The target is an Lrp/AsnC family transcriptional regulator from the TACK group of archaea, possibly just one domain of the protein. The binder is an antibody Fv with a heavy chain (HC) and a light chain (LC), each numbered sequentially.

Target: MYALTVKAYVLIQVTPGKTDEILEQLVKIQGVKQASPVTGRYDIIAYVEAESIADLGRIVTRSIRAISGVLSTETAVVISS

Starting design: VH: EVQLEQSGAELMKPGASVKISCKATGYAVTSFDIEWIKQRPGHSLEWIGEIDPGIDYTYYNEKVKGKVTFTADASSNTAYMQLSSLTSEDSAVYYCARGGLGYKYWGQGTTLTVSS VL: DIELTQSPATLSVTPGDSVSLSCRASQSVSLELHWYQQKSHESPRLLIKYASELVSGIPSRFSGSGSGTDFTLSINSVETEDFGVYFCQQGMYRPATFGGGTKLDIK

The two are predicted to dock like this:
Amino acid sequence: MYALTVKAYVLIQVTPGKTDEILEQLVKIQGVKQASPVTGRYDIIAYVEAESIADLGRIVTRSIRAISGVLSTETAVVISS
Amino acid sequence: EVQLEQSGAELMKPGASVKISCKATGYAVTSFDIEWIKQRPGHSLEWIGEIDPGIDYTYYNEKVKGKVTFTADASSNTAYMQLSSLTSEDSAVYYCARGGLGYKYWGQGTTLTVSS
Amino acid sequence: DIELTQSPATLSVTPGDSVSLSCRASQSVSLELHWYQQKSHESPRLLIKYASELVSGIPSRFSGSGSGTDFTLSINSVETEDFGVYFCQQGMYRPATFGGGTKLDIK
């Protein structure tokens, strides 16, 4: 039996004008490996790794959504084979 | 069973460089982060930073910028920490640990002594 | 950086006593607070994760509680193998940080 991390992209909408401030906070969150500003319906895409789906959920709800100015998140779990 | 085995104790002179290894068994080193932690005698634990060997990712504590470099070699299943420009402040036990939201698996520690 | 303050610095107790160790964070870390035991010349051993979740293989006399900024590690009926130093660690933000430790000594 072998253990693998769970990988996900978290798609984030933020308060207008707050993108850079929120990016700086995101990269300090344990489990967040990258955060990039993007065009389109979302403002930031973060790449997150966690030991489990439960841990991924903790990062999103307790850390990412707790940042002032984060309006919404959508999590896309990587289903690579 | 997951195990992390570190290289042996080092006695170094000021100004030198040293490379400490952390070999993983029981899992592929590319599957999880490796955390590096420093402990000076009689002091608490100090997080140095982390490497994700599966992607080209490192994160260093600002307190060690320019002093520390993390690398890993998937073929030997081993992570490395290099310390440069050694001073007596670098004398400590150095641990590697497998990353997580709490660290369950730790290496046995590598004692580094820097003396003139 | 998030500062963790542990108290007391030292506890001297007799086996069989029950004890509580405190960890206070400089800002909220939600439930992302972990507890370790370190014996002389050994690596730290994870006891409790996420404030209150007992790690597999750790005796049930260990328990944790708290959230936000105030956390407690409790040991019911201390045994001789429990003497050592206890550290709390926050894992929410980089850099990960540890408390200064509480030394549990035999009286």

The site spans the target's N-terminal residues Tyr2 to Thr5, the stretch from Val27 to Lys33, a patch around Glu49 and Glu51, and a helix carrying Asp55, Arg58 and Arg62. All structures and outcomes here are computed, not measured. Binder residues are marked HC or LC, and unmarked residues are the target's.

## Candidate 1

Q: HC Tyr57 packs against Lys33, and LC Tyr93 against Ile29. How does HC Y57D with LC Y93W rate?

A: Very harmful, most likely. No reliable pose emerges, so contacts cannot explain the result. Losing the ring beside Lys33 or crowding Ile29 could be responsible. The starting design remains the running best.

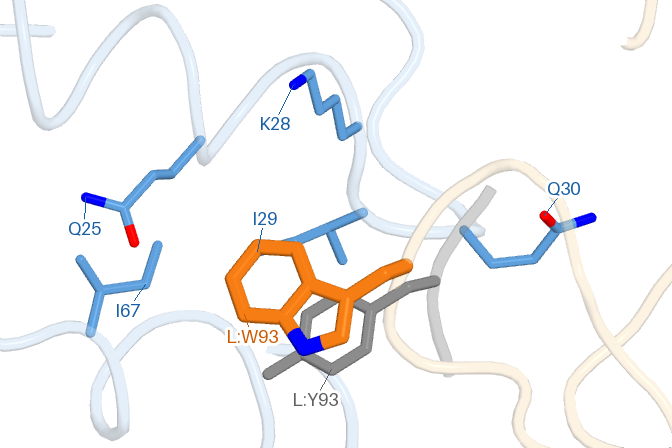
LC Y93W near the target's Lys28, Ile29 and Gln30, with the old side chain gray, the new one orange and target residues blue. Only one of the repeated predictions is pictured each time, with dashes for its possible hydrogen bonds; the text follows the consensus of the predictions, so the two can differ.

## Candidate 2

Q: HC Ser31 grazes Ala3 to Thr5, HC Ala28 and HC Lys104 make no steady contact, and LC Glu32 forms a salt bridge with Arg62. Would dropping HC A28P/S31N/K104A with LC E32D mean missing a better binder?

A: Yes, it is predicted to bind better and becomes the running best. HC Pro28 packs on Tyr2, while HC Asn31 hydrogen-bonds to the Ala3 backbone and rests against Leu4. HC Ala104 and LC Asp32 make no steady contact. A firmer hold on the N-terminus plausibly outweighs the lost salt bridge, though no edit is tested alone.

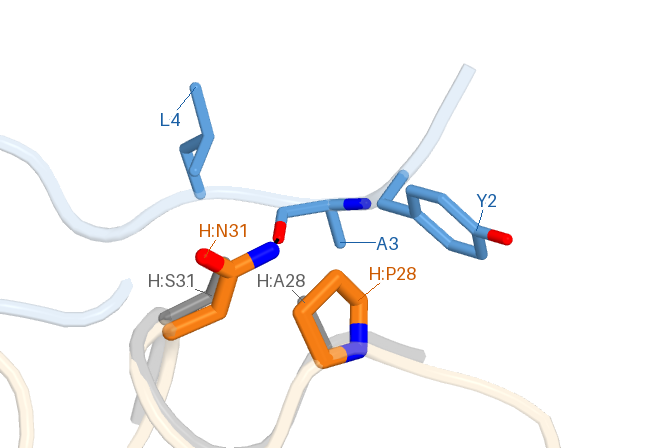
HC A28P/S31N beside Tyr2, Ala3 and Leu4.

## Candidate 3

Q: HC Glu50 hydrogen-bonds to Gln30, HC Asp52 and HC Tyr57 both engage Lys33, and HC Gly100 brushes Glu51. Could HC E50D/D52Q/Y57S/G100R boost affinity?

A: No, it likely reduces binding sharply, and the model finds no convincing pose. Several contacts are disturbed together and a bulky arginine replaces a glycine, so the cause stays open.

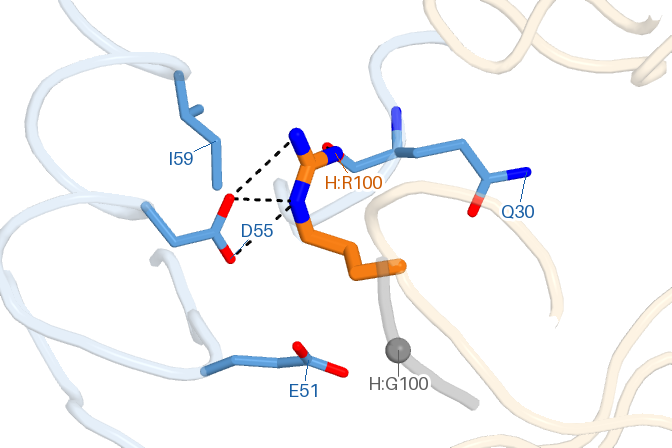
HC G100R with Gln30, Glu51, Asp55 and Ile59.

## Candidate 4

Q: HC Tyr57 lies against Lys33, and the LC Arg94 side chain hydrogen-bonds to the backbone of Val27, Ile29 and Val32. What is the net effect of HC Y57R with LC R94K?

A: A large predicted loss. HC Arg57 bonds to the Lys33 backbone but gives up the packing. LC Lys94 keeps its contacts with Lys28 and loses the other backbone bonds. Arginine's broad guanidinium group can reach several carbonyls at once, which lysine probably cannot match despite having the same charge.

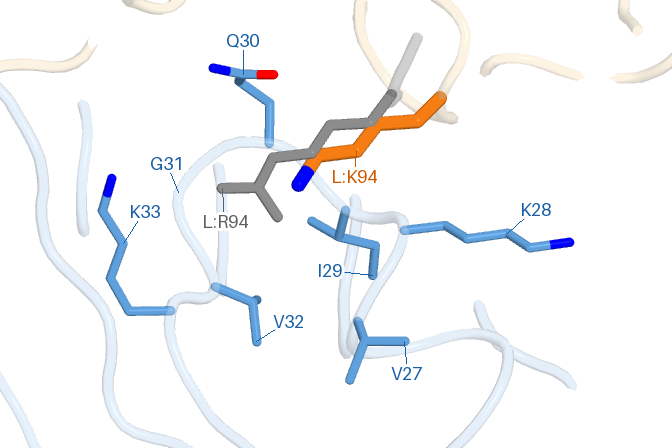
LC R94K beside the target stretch from Val27 to Lys33.

## Candidate 5

Q: HC Pro28 packs on Tyr2, HC Asp33 pairs with Lys33, LC Ser30 hydrogen-bonds to Arg62, and LC Gly91 skims Gln30. Is HC P28F/D33A with LC S30W/G91S a favourable change?

A: No, it is predicted to be strongly unfavourable. HC Phe28 still meets Tyr2, LC Trp30 packs on Arg62, and LC Ser91 adds little. HC Ala33 cannot form the salt bridge, although HC Glu50 picks one up with Lys33. Trading polar bonds for packing may be the cost.

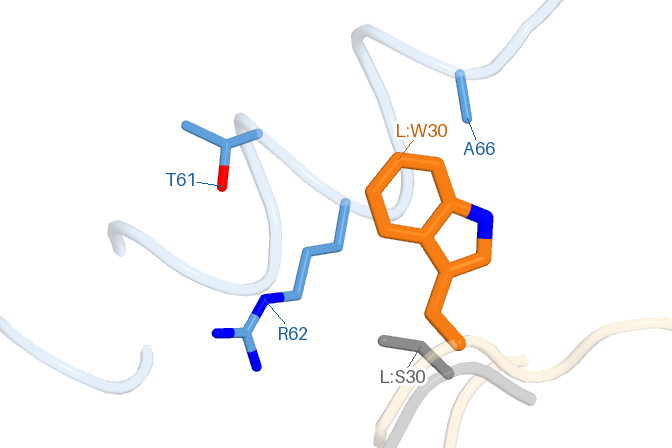
LC S30W near Thr61, Arg62 and Ala66.

## Candidate 6

Q: HC Asp52 pairs with Lys33 but also sits near the like-charged Glu49, while HC Gly102 has no steady contact. How does HC D52N/G102T rate?

A: Beneficial, most likely, and it becomes the running best. HC Asn52 hydrogen-bonds to Glu49, and HC Asp33 is no longer close to that acid. HC Thr102 only brushes Glu51. Replacing repulsion with a hydrogen bond seems worth a salt bridge, though the threonine may contribute too.

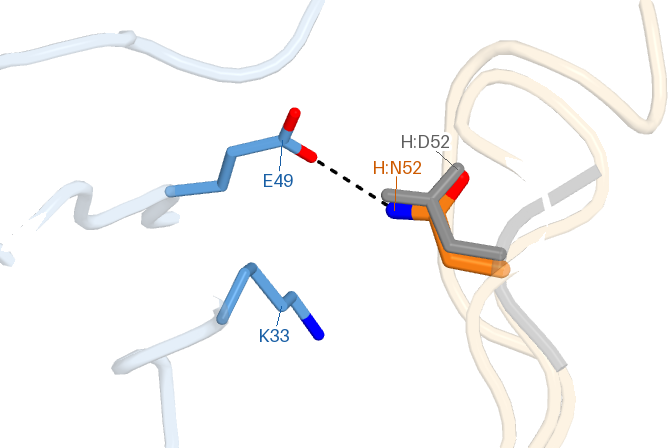
HC D52N with Lys33 and Glu49.

## Candidate 7

Q: HC Pro28 rests on Tyr2, and HC Gly100 lightly touches Gln30 and Glu51. Would passing over HC P28Q/G100S mean missing a better binder?

A: No, it is expected to bind about the same, so the running best stays. HC Gln28 adds a hydrogen bond to Tyr2 and HC Ser100 packs on Gln30, but HC Leu101 loses its packing on Arg58. The gains and losses may cancel.

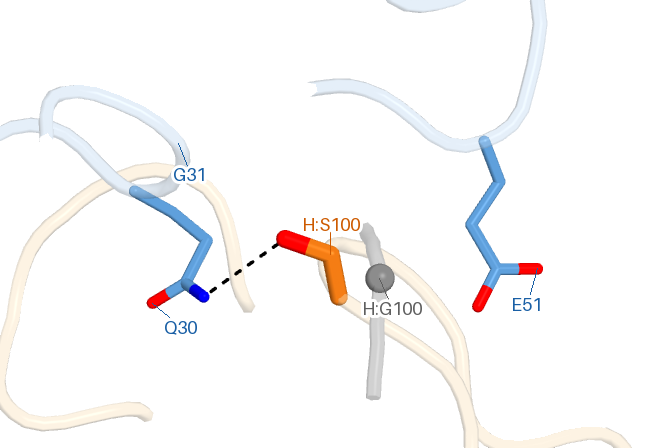
HC G100S near Gln30, Gly31 and Glu51.

## Candidate 8

Q: HC Phe32 packs against Ala3, Leu4, Thr5 and Glu51, and HC Tyr57 against Lys33. Could HC F32N/Y57F boost affinity?

A: Yes, it likely boosts binding, and both edits join the running best. HC Asn32 hydrogen-bonds to Glu51, and HC Phe57 keeps the Lys33 packing without a hydroxyl. HC Tyr27 and HC Asn31 now pack on Tyr2, and HC Asn31 gains a backbone bond with Thr5. The smaller residue at HC 32 may let the loop settle against the N-terminus, but the two edits cannot be separated.

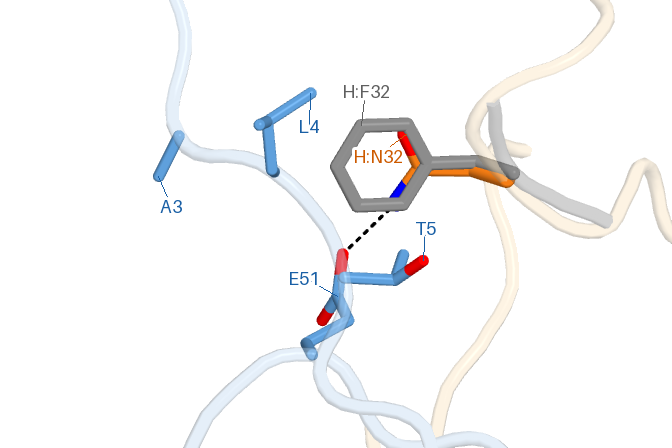
HC F32N with Ala3, Leu4, Thr5 and Glu51.

## Candidate 9

Q: HC Asn31 packs on Tyr2 and Leu4 and bonds to the backbone of Ala3 and Thr5, while LC Gly91 barely reaches Gln30. What is the net effect of HC N31L with LC G91N?

A: A predicted net loss. HC Leu31 keeps the packing but none of the hydrogen bonds. LC Asn91 bonds to Gln30, while HC Asp33 loses its own bond there. Leucine is close to asparagine in size, which suggests that the amide matters at HC 31.

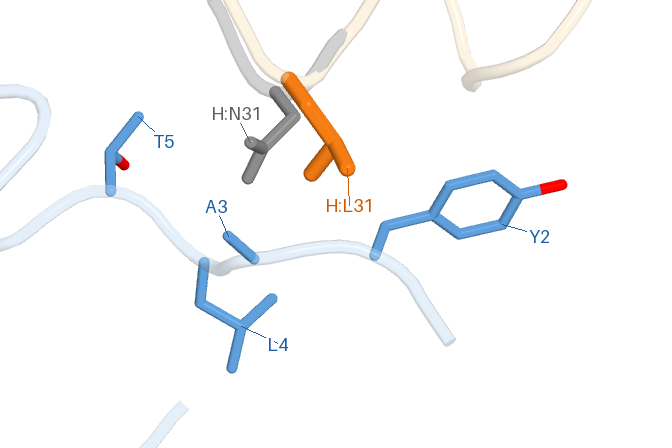
HC N31L beside Tyr2 to Thr5.

## Candidate 10

Q: HC Asn32 bonds to Glu51, and HC Asp33 to both Gln30 and Lys33. Is HC N32H/D33W a favourable change?

A: No, predicted binding falls steeply, with no dependable pose to inspect. Tryptophan removes the charge facing Lys33, and the two rings may be too bulky for this polar patch.

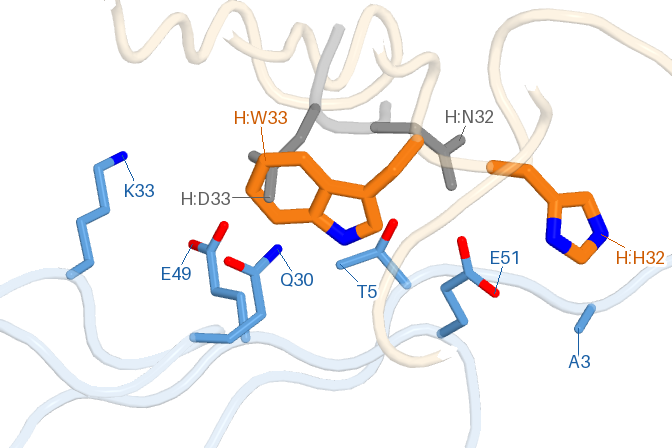
HC N32H/D33W near Gln30, Lys33, Glu49 and Glu51.

## Candidate 11

Q: HC Phe57 packs on Lys33, and LC Ser30 now only grazes Arg62. How does HC F57S with LC S30N rate?

A: Very harmful, most likely. LC Asn30 packs on Arg62, but HC Ser57 loses steady contact with the target. The HC Asp33 bond to Gln30 and the HC Arg98 salt bridge with Glu51 also go. Serine is probably too small to cover the hydrocarbon stem of Lys33.

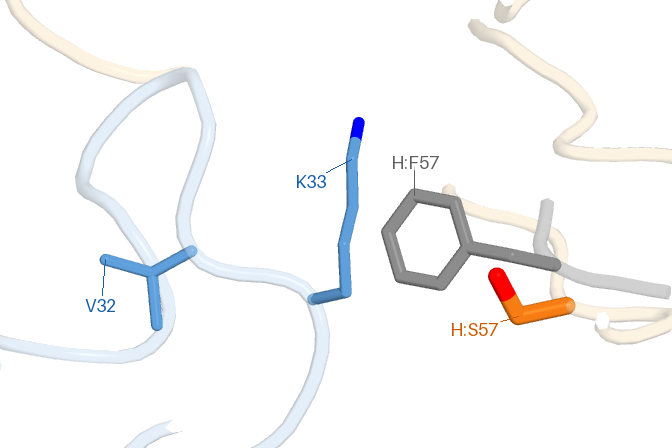
HC F57S with Val32 and Lys33.

## Candidate 12

Q: HC Gly26 brushes Tyr2, and HC Tyr27 packs against it. Would skipping HC G26L/Y27F mean missing a better binder?

A: No, modelled binding declines sharply. HC Leu26 adds nothing, HC Phe27 loses steady contact, and HC Asn31 lets go of Tyr2, Ala3 and Leu4. The loop's shape may depend on the glycine's flexibility, the tyrosine's hydroxyl or both.

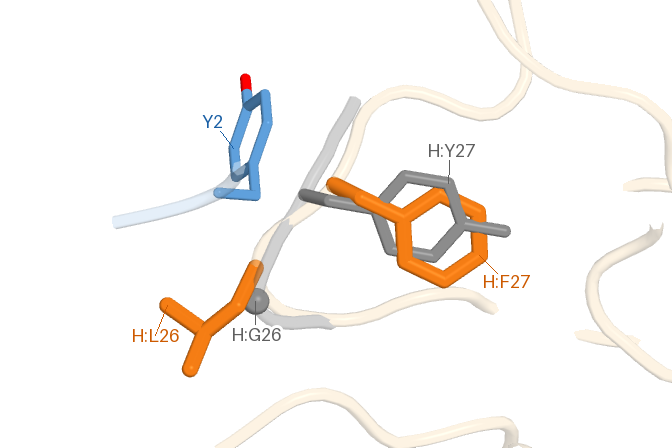
HC G26L/Y27F beside Tyr2.

## Candidate 13

Q: HC Gly99 lightly touches Glu51, and LC Asp32 forms a salt bridge with Arg62 in the running best. Could HC G99P with LC D32I boost affinity?

A: No, it likely weakens binding greatly, and no trustworthy pose appears. Isoleucine cannot pair with Arg62, but candidate 2 improved without that bridge, so proline distorting CDR-H3 is also a suspect.

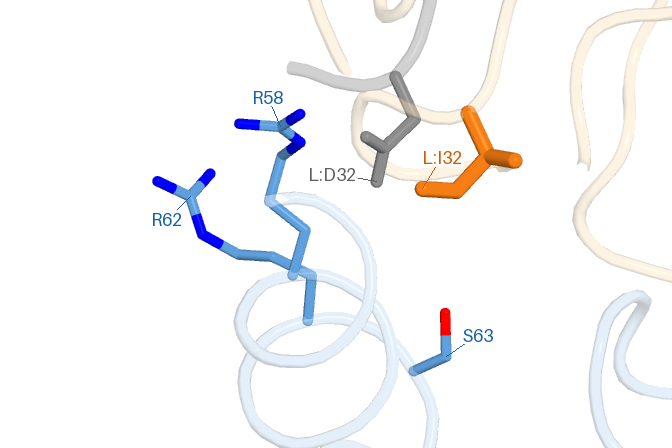
LC D32I near Arg58, Arg62 and Ser63.

## Candidate 14

Q: HC Tyr27 packs on Tyr2, and HC Phe57 on Lys33. What is the net effect of HC Y27R/F57L?

A: A net loss in predicted binding. Both new residues keep that packing, and HC Arg27 adds a salt bridge with Glu51. However, HC Asn31 shifts toward Thr5 and loses its contacts with Tyr2, Ala3 and Leu4. The new bridge may pull the loop out of place, and leucine may cover Lys33 less well than a ring.

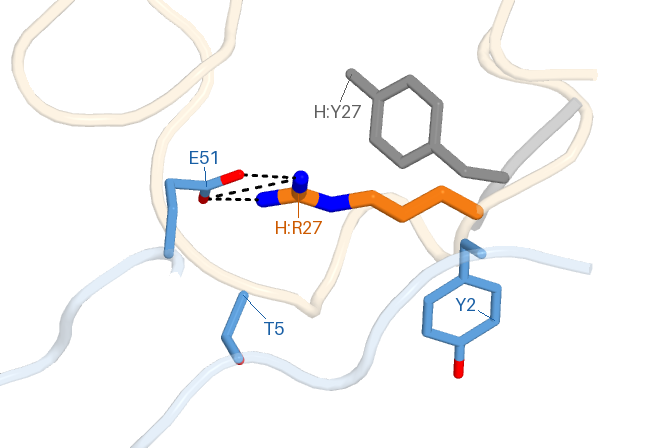
HC Y27R with Tyr2, Thr5 and Glu51.

## Candidate 15

Q: HC Asn31 holds Tyr2 to Thr5, HC Asn32 bonds to Glu51, HC Tyr59 skims Val27 and Lys28, and LC Ser30 grazes Arg62. Is HC N31H/N32D/Y59A with LC S30D a favourable change?

A: No, it is predicted to be much worse. LC Asp30 gains a salt bridge with Arg62, but HC His31 holds only Tyr2, HC Asp32 loses the Glu51 bond, and HC Ala59 makes no steady contact. HC Arg98 also parts from Glu51. Lost backbone bonds and an extra acid near the target's glutamates probably outweigh the gain.

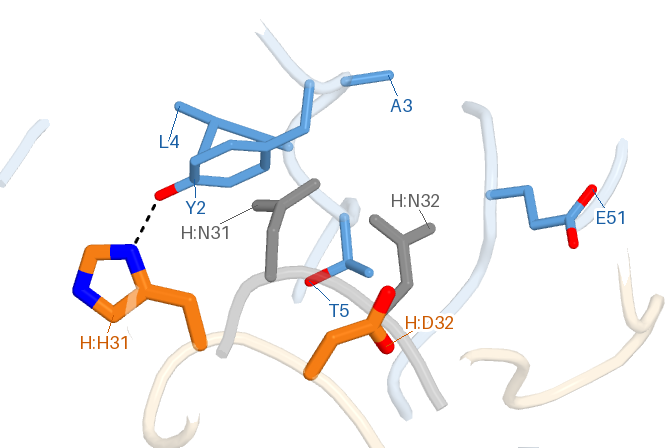
HC N31H/N32D with Tyr2 to Thr5 and Glu51.

## What the target wants

The overall best is candidate 8, which carries HC A28P/S31N/F32N/D52N/Y57F/G102T/K104A and LC E32D. It is predicted to bind far better than the start, with a confidently modelled interface.

Final design: VH: EVQLEQSGAELMKPGASVKISCKATGYPVTNNDIEWIKQRPGHSLEWIGEINPGIDFTYYNEKVKGKVTFTADASSNTAYMQLSSLTSEDSAVYYCARGGLTYAYWGQGTTLTVSS VL: DIELTQSPATLSVTPGDSVSLSCRASQSVSLDLHWYQQKSHESPRLLIKYASELVSGIPSRFSGSGSGTDFTLSINSVETEDFGVYFCQQGMYRPATFGGGTKLDIK

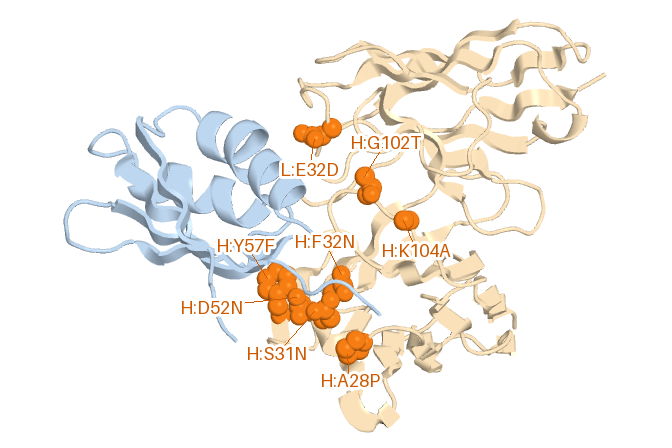
The final complex, with the target pale blue, the binder pale orange and side chains that differ from the start as orange spheres.

Every candidate combines edits, so preferences at single positions are inferences. At the target's N-terminus, the predictions favor HC Tyr27 against Tyr2 and an asparagine at HC 31 bonding to the exposed backbone. HC 28 appears to accept proline or glutamine. Facing Glu49 and Glu51, they favor neutral amides at HC 52 and HC 32, supported by HC Arg98. Lys33 seems best served by an acid at HC 33 and an aromatic ring at HC 57.

The favored design also keeps LC Arg94 on the backbone around Ile29, HC Glu50 and LC Met92 on Gln30, and LC Tyr93 on Ile29 and Ser63. Along the helix, HC Leu101 and LC Tyr50 engage Asp55 and Arg58, while LC Glu53 and LC Asp32 pair with Arg58 and Arg62.

The predictions argue against extra acids beside the target's glutamates, small or charged residues at HC 57, lysine at LC 94, and bulky or rigid replacements for the HC loop glycines at 26, 99 and 100. They also suggest that a new salt bridge is a poor trade when it comes with the loss of existing backbone hydrogen bonds.